The target is a bacterial thioesterase domain-containing protein.

Target sequence: MPSEYKLRRRVQFYETDVAGIVHFSWFFRYMEEAEHALWREAGLSIHPPESDIGWPRVAASCDFHGALRFEDEFDVSIRVEAVTRKTIRYACLLTRGDTKIATGSLTIACVRKRPNQSMESIEIPADIAARFQVSSHE

Starting minibinder sequence: QSPNDPPERRLEMWYNERGERVWRLIYARGDVRIEVIVTRDRVVFTISIGDESLRFEGPASLADEAFDLAERLVQLLDAQ

Predicted starting complex, target first:
């Protein structure tokens, strides 16, 4: 059961500003790409068609330590830090080689999607929770 | 924070007790701190230098302008 995943990226020109540096908003997008890949490694899609379960992002943070520039190759490492009855929290680390670029955290909550009603906070289905292994580093 | 320490630069999002989505951008380097907080209706921009601070508050429709100002100030301060 996967508890972590490492996504390799290369900075694209449209991700950079006029100074040639990746705009900070892209860092959350990179982390979400790694999250989706971790779900695929677990044999799951985070948003399968016809599902009445949703996973809204309820918290996120990113500490920026270095810059990424056009054509830089970097890694986005994501690990499951905690699984509660209703939430999953990840820790993320972005690196360029040995250089720390950013650290981050993402938290999602399990909800039931209902037509014409507010989403309902629910417990994570056991078959989904079993697909993830919490990192021993927490 | 020492002038030789790497600057703190942090963006975070959460939901407050009223169920509102909150964004907070923090930049800190030496004795300079910039904070932008955006809620559903408001944006609050704070800059502190040493013991002096300025606080500006406006409608959330100005949030992009506040983030752009903070980003520009960070770039100018990092160029020093």
């Amino acid at each position: 059961m996967p508890s972590e995943y490492k996504l390799r990226r290369r900075v694209q020109f449209y991700e950079t500003d006029v100074a040639g540096i990746v705009h900070f908003s892209w860092f959350f997008r990179y982390m979400e790409e790694a999250e989706h890949a971790l779900w695929r490694e677990a044999g799951l899609s985070i948003h399968p068609p016809e599902s009445d379960i949703g996973w809204p992002r309820v918290a996120a943070s990113c500490d920026f330590h270095g810059a990424l520039r056009f054509e830089d190759e970097f890694d986005v490492s994501i690990r499951v830090e905690a699984v509660t009855r209703k939430t999953i929290r990840y820790a993320c680390l972005l690196t360029r080689g040995d250089t720390k670029i950013a650290t981050g955290s993402l938290t999602i909550a399990c909800v039931r999607k209902r037509p014409n009603q507010s989403m309902e906070s629910i417990e994570i289905p056991a078959d989904i929770a079993a697909r993830f292994q919490v990192s021993s580093h927490e | 924070q020492s002038p030789n320490d790497p600057p703190e630069r942090r963006l975070e999002m959460w939901y407050n007790e009223r169920g509102e989505r909150v964004w907070r951008l923090i930049y800190a380097r030496g004795d300079v701190r910039i904070e932008v907080i955006v809620t559903r209706d408001r944006v609050v921009f704070t800059i502190s230098i040493g013991d002096e601070s300025l606080r500006f508050e406006g409608p959330a429709s100005l949030a992009d302008e506040a983030f752009d100002l903070a980003e520009r100030l960070v770039q100018l301060l990092d160029a020093q």

All structures here are computed rather than measured, so read every effect on binding as a prediction.

Is the binder variant Pro7→Ser/Leu11→Ala expected to keep, gain or lose binding? Pro7 makes no lasting contact, while Leu11, in the first strand, rests against target Phe24, Phe28 and Phe64.

It is likely to gain binding, and becomes the parent for further substitutions. Ala11 keeps those contacts and the backbone hydrogen bond to target Cys62. A methyl group may fit better among the rings, though Ser7 could contribute indirectly.

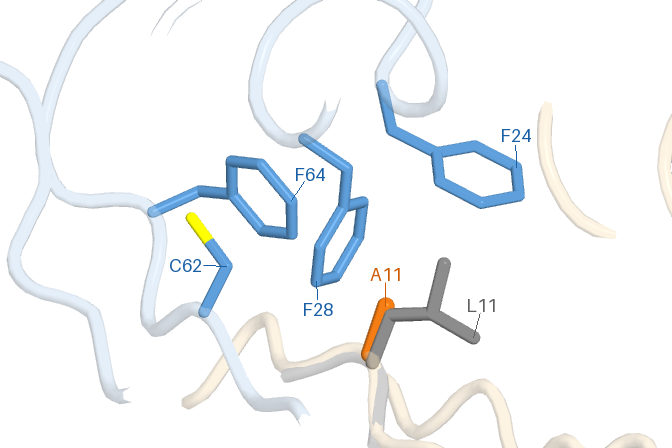
Leu11→Ala, with the old side chain gray, the new one orange, and target Phe24, Phe28, Cys62 and Phe64 blue. These views use one predicted model apiece and draw its polar contacts as dashes; the text counts only contacts that most of the models share.

How does Asp5→Asn/Glu71→Phe alter the interaction? Loop residue Asp5 lies off the interface, and helix residue Glu71 only grazes target Phe24.

The predicted interaction is about the same, so the parent stays. Phe71 reaches target Asp17, Ile21 and His23, but a ring may gain little on this partly polar patch.

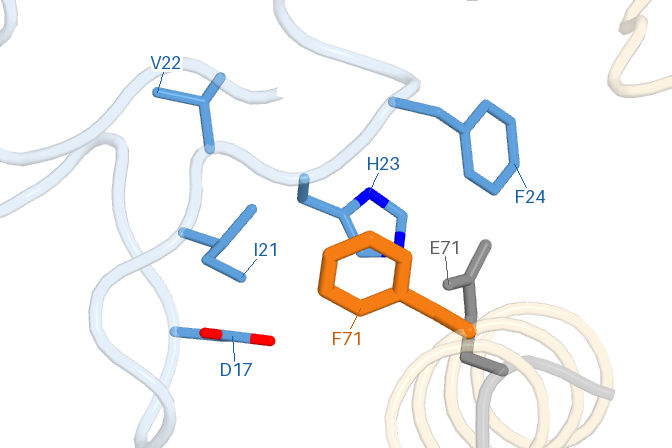
Glu71→Phe with target Asp17, Ile21, His23 and Phe24.

Is Gln1→Ser/Met13→Val harmful or helpful? Gln1 has no stable target partner, while first-strand Met13 lies along target Arg57, Val58 and Ala59.

Very harmful, by prediction. Val13 keeps the backbone bond to target Ala60 but loses the packing along that stretch, probably because it lacks methionine's reach.

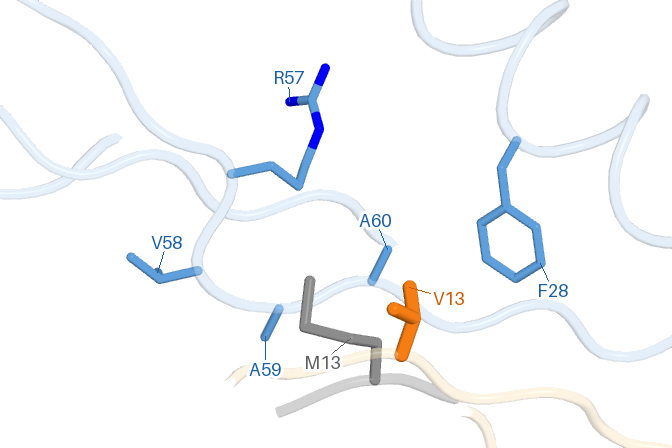
Met13→Val with target Arg57, Val58, Ala59 and Ala60.

What does Arg10→Lys/Tyr15→Glu do to recognition of the target? In the first strand, Arg10 forms a salt bridge with target Asp63, and Tyr15 leans on target Val58.

Predicted recognition suffers. Lys10 touches Asp63 without the bridge. Glu15 adds a backbone bond to Val58, but its charge may suit that nonpolar side chain poorly.

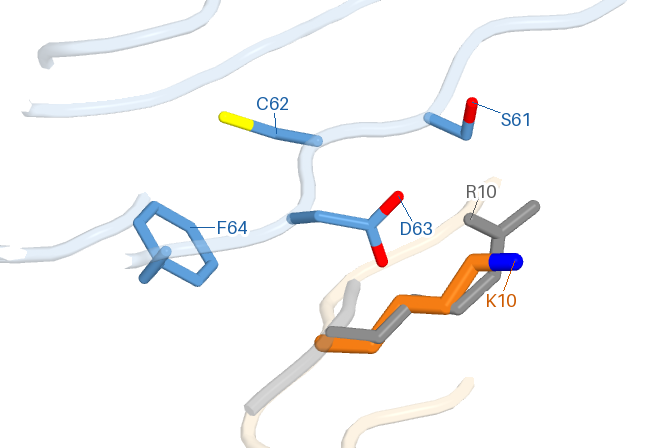
Arg10→Lys with target Ser61 through Phe64.

Should Trp23→Leu/Phe67→Leu keep, gain or lose binding? Second-strand Trp23 meets target Phe28, and helix residue Phe67 meets target Phe24.

It is likely to lose a great deal. Neither leucine holds a target contact, suggesting that large rings are needed to span the gap.

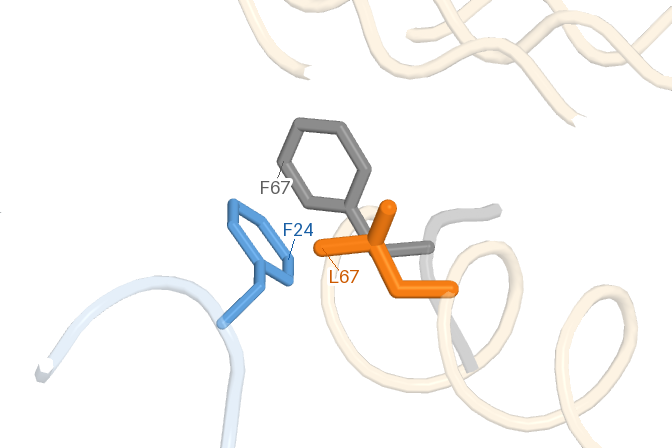
Phe67→Leu with target Phe24.

How does the interaction respond to Gln1→Arg/Trp14→Glu/Phe67→Tyr? Gln1 is off the interface, first-strand Trp14 brushes target Val58, and Phe67 sits against target Phe24.

The modelled interaction is diminished. The contacts hardly change and do not explain why.

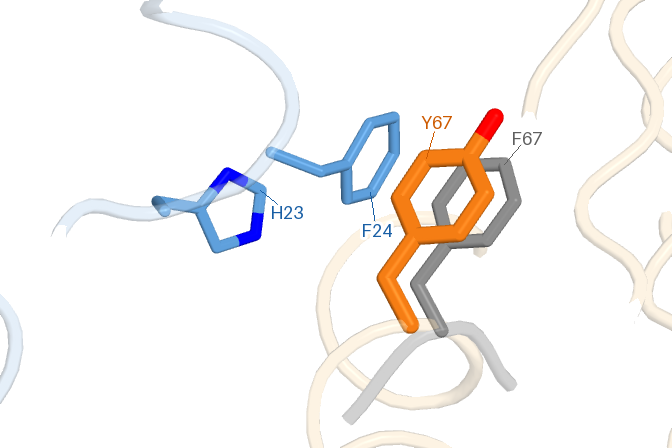
Phe67→Tyr with target His23 and Phe24.

Does Arg10→Glu/Glu12→Gln/Phe67→Asn help or harm? The original side chains meet target Asp63, Ser61 and Phe24, respectively.

It is predicted to do great harm. Glu10 puts a negative charge beside Asp63, Gln12 only skims the target strand, and Asn67 lets go of Phe24. Repulsion and lost packing probably combine.

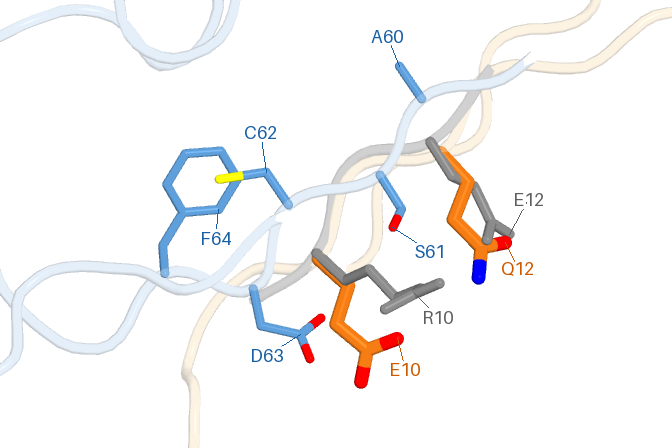
Arg10→Glu/Glu12→Gln with target Ala60 through Phe64.

How is recognition affected by Arg9→Gly/Tyr15→Leu/Glu71→Gln? First-strand Arg9 lies against target Phe64 and bonds to its backbone, Tyr15 covers target Val58, and Glu71 grazes target Phe24.

Predicted recognition improves, making this the parent. Gly9 keeps the backbone bond, Leu15 still covers Val58, and binder Leu25 and Tyr27 now reach Phe64, perhaps using the vacated space. Binder Arg21 gains a hydrogen bond to the backbone of target Arg57. Gln71 touches target His23 and hydrogen-bonds to target Asp17 and the backbone of Val22 and Phe24. An amide can donate hydrogen bonds where a carboxylate cannot, though no single substitution can be credited.

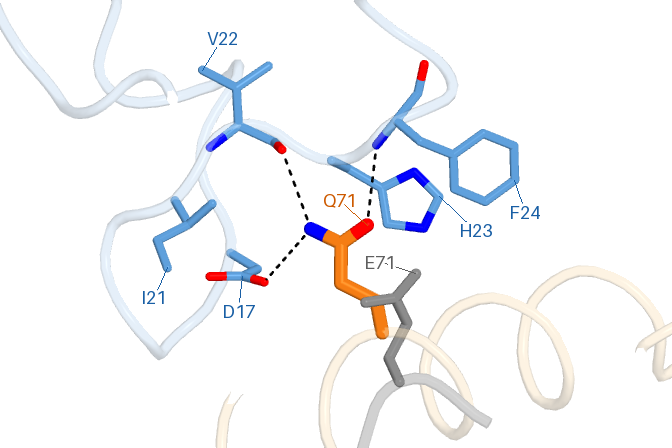
Glu71→Gln with target Asp17, Val22, His23 and Phe24.

Would Arg10→Tyr/Leu25→Phe/Tyr27→Val keep, gain or lose binding? Arg10 pairs with target Asp63. In the second strand, Leu25 touches target Phe24 and Phe64, and Tyr27 touches Phe64.

It is likely to lose binding. Tyr10 lies along the target strand without a salt bridge, and neither Phe25 nor Val27 reaches Phe64. Either loss could matter.

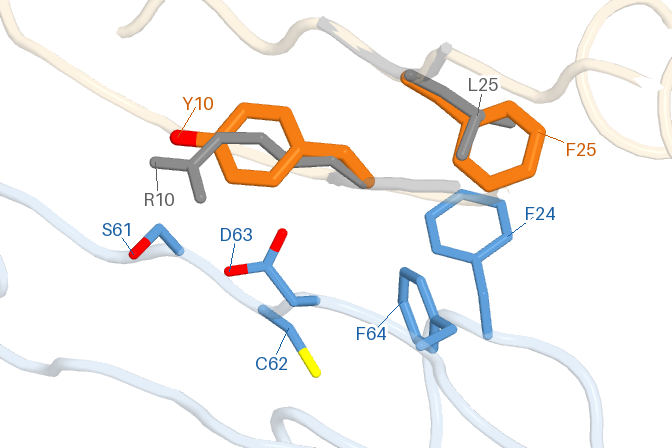
Arg10→Tyr/Leu25→Phe with target Phe24, Asp63 and Phe64.

How does Pro3→Ala/Arg10→Tyr/Leu25→Ala change the interaction? Loop residue Pro3 makes no lasting contact, Arg10 bridges to target Asp63, and Leu25 meets target Phe24 and Phe64.

The computed interaction is sharply diminished. The bridge goes again, Ala25 scarcely reaches Phe24, and binder Arg21, Tyr27 and Gln71 also lose contacts. Leucine's bulk may support the surrounding interface.

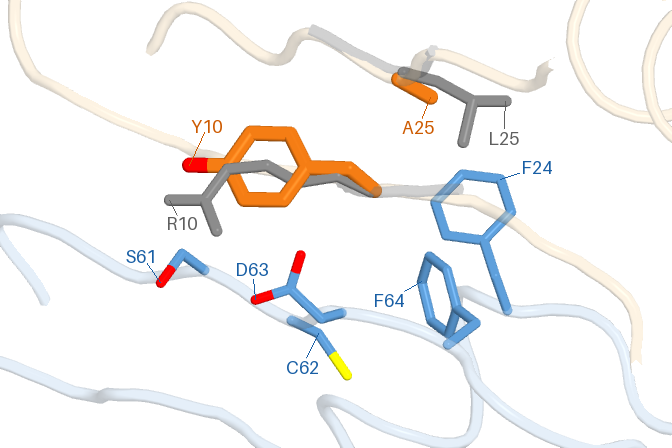
Arg10→Tyr/Leu25→Ala with target Phe24, Ser61, Asp63 and Phe64.

Is Arg21→Phe/Phe67→Tyr/Gln71→Lys harmful or helpful? Second-strand Arg21 bonds to the backbone of target Arg57, Phe67 meets target Phe24, and Gln71 bonds to target Asp17 and nearby backbone.

Very harmful, the prediction suggests. Phe21 cannot make arginine's bond, while Tyr67 still meets Phe24. Lys71 gains a salt bridge to Asp17, which apparently cannot offset the losses, including hydrogen bonds from binder positions 68, 71 and 75.

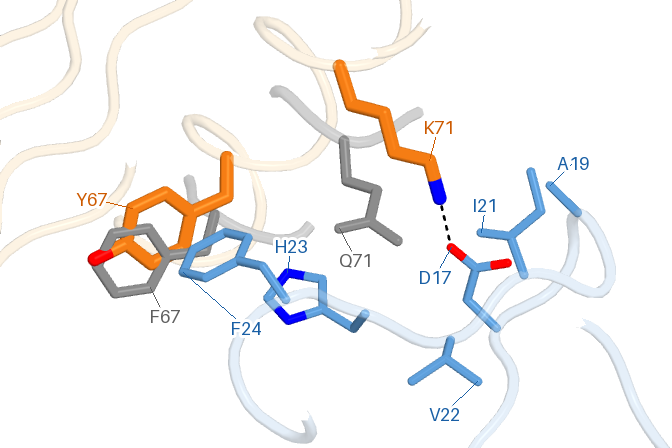
Gln71→Lys/Phe67→Tyr with target Asp17, Ile21, His23 and Phe24.

What happens to recognition with Pro6→Gly/Leu15→Tyr/Asp68→Asn? Loop residue Pro6 touches target His65, Leu15 covers target Val58, and helix residue Asp68 hydrogen-bonds to target His23.

Predicted recognition looks essentially the same, and the parent stays. Each replacement keeps its partner, Gly6 through a backbone hydrogen bond. New contacts from binder Ser7 and Glu8 may balance the loss of Arg21's bond to the target.

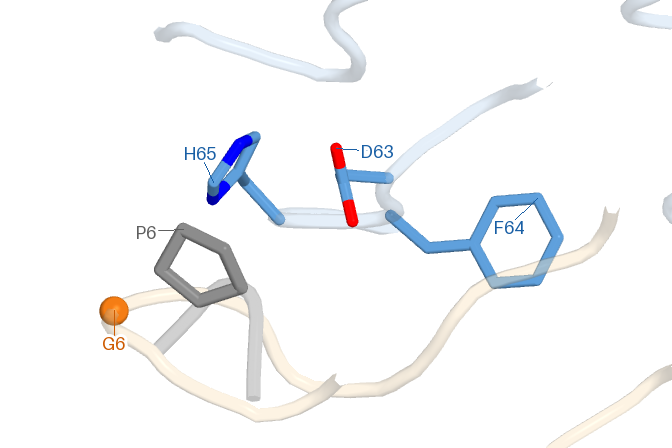
Pro6→Gly with target Asp63, Phe64 and His65.

Is Arg10→Lys/Ala11→Val expected to keep, gain or lose binding? Arg10 pairs with target Asp63, and Ala11 nestles among target Phe24, Phe28 and Phe64.

It is likely to lose binding. Lysine again misses the salt bridge. Val11 keeps alanine's contacts but may crowd the site, since binder Leu25 and Tyr27 come away from Phe64.

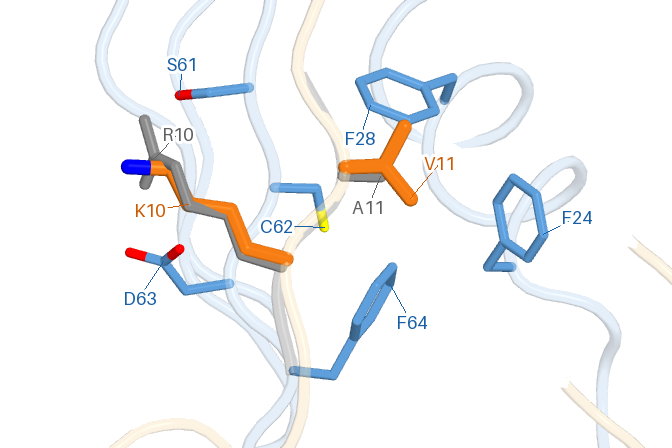
Ala11→Val/Arg10→Lys with target Phe24, Phe28, Asp63 and Phe64.

How does Glu12→Ala/Trp14→Tyr/Arg21→Leu alter the interaction? Glu12 rests on target Ser61, Trp14 brushes target Val58, and Arg21 bonds to the backbone of target Arg57.

The predicted interaction is greatly diminished. Ala12 and Tyr14 make much the same contacts, while Leu21 loses the hydrogen bond. That may contribute, but an earlier variant lost it without net cost, so the explanation is incomplete.

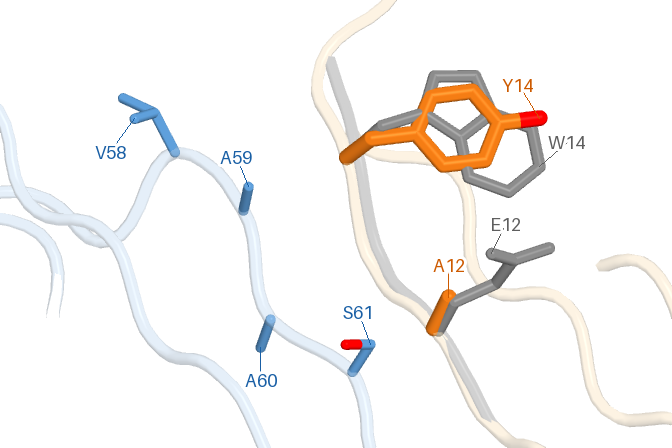
Glu12→Ala/Trp14→Tyr with target Val58 through Ser61.

Does Tyr27→Phe/Gln75→Asn help or harm? Tyr27 lies against target Phe64, while helix residue Gln75 hydrogen-bonds to target Asp17 and touches target Ile21.

It is predicted to help, and becomes the parent. Both replacements keep those contacts, although binder Leu25 leaves Phe64 and binder Gln71 loses its Asp17 bond. Slightly smaller side chains may fit better, but the contacts do not account for the gain.

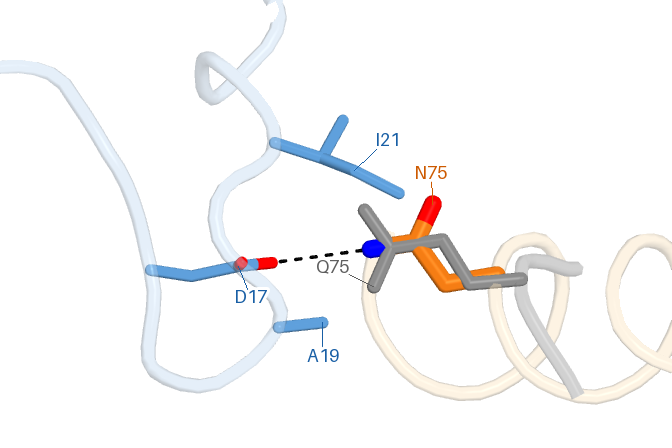
Gln75→Asn with target Asp17, Ala19 and Ile21.

What does Asn4→Gln/Gly9→Ile/Met13→Leu do to recognition? Loop residue Asn4 hydrogen-bonds to target His65, Gly9 pairs with the backbone of target Phe64, and Met13 spans target Arg57 through Ala59.

Predicted recognition suffers badly. Gln4 loses His65, and Ile9 meets Phe64, possibly displacing binder Phe27. Leu13, like valine before it, misses target Val58, hinting that branched side chains fit poorly here.

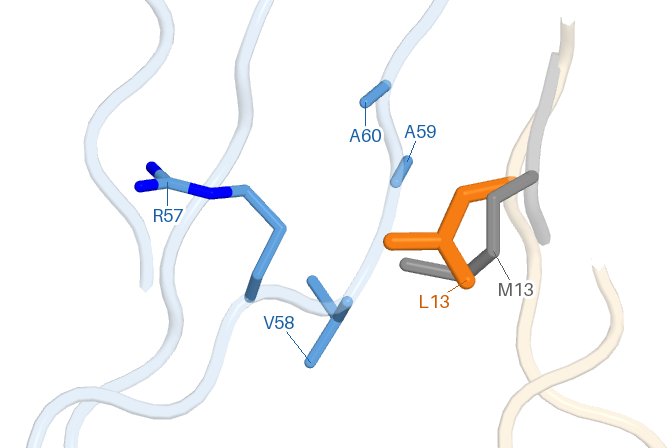
Met13→Leu with target Arg57 through Ala60.

Should Ser2→Asn/Glu8→Tyr keep, gain or lose binding? Both sit in the binder's opening loop, where Ser2 has no stable target partner and Glu8 grazes target Phe64.

It is likely to keep it, and the parent stays. Asn2 remains off the interface and Tyr8 only brushes target Asp63, so both are probably too peripheral to matter much.

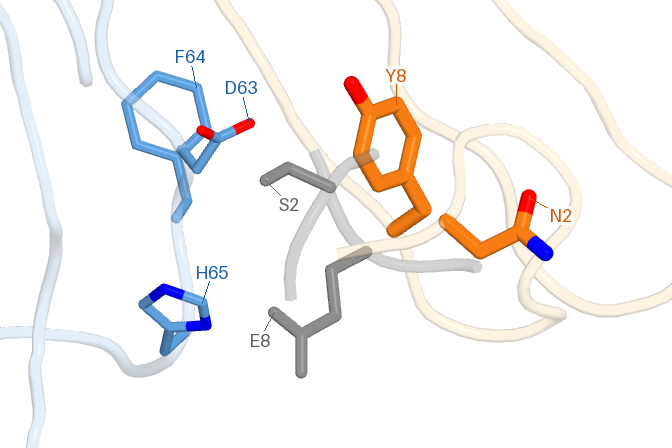
Glu8→Tyr/Ser2→Asn with target Asp63, Phe64 and His65.

The best design carries Pro7→Ser/Arg9→Gly/Leu11→Ala/Tyr15→Leu/Tyr27→Phe/Glu71→Gln/Gln75→Asn. It is predicted to bind far better than the starting design, with a confidently modelled interface.

Final sequence: QSPNDPSEGRAEMWLNERGERVWRLIFARGDVRIEVIVTRDRVVFTISIGDESLRFEGPASLADEAFDLAQRLVNLLDAQ

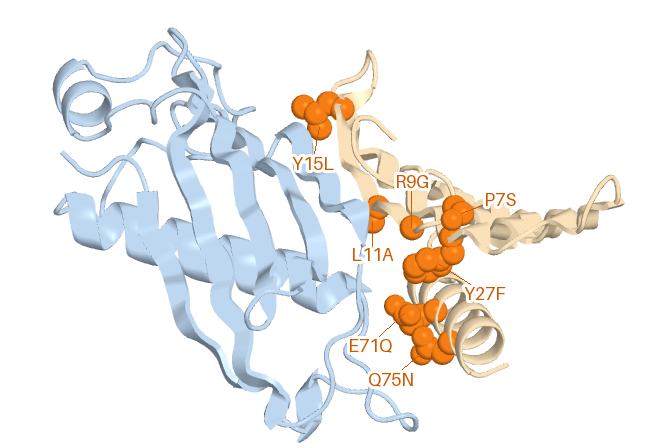
The final complex, with the target pale blue, the binder pale orange and the substituted side chains as orange spheres.

The predictions favor a binder whose first strand pairs, backbone to backbone, with target Ala60, Cys62 and Phe64. Along that binder strand, they prefer small Gly9 and Ala11 beside the target's aromatic rings, Arg10 for the salt bridge to target Asp63, unbranched Met13, and leucine or tyrosine at 15 against target Val58.

Around the strand, they favor hydrophobic Trp23, Leu25, Phe27 and Phe67 covering target Phe24, Phe28 and Phe64, with binder Arg21 reaching the backbone of target Arg57. On the binder's helix, they prefer aspartate or asparagine at 68 and neutral amides at 71 and 75, hydrogen-bonding around target Asp17, His23 and Phe24.

They disfavor replacing binder Arg10, Arg21 or Phe67, enlarging positions 9 and 11, branching at 13, shrinking 23 or 25, and placing glutamate at 15 or lysine at 71. Because the substitutions come in groups, each of these preferences remains an inference.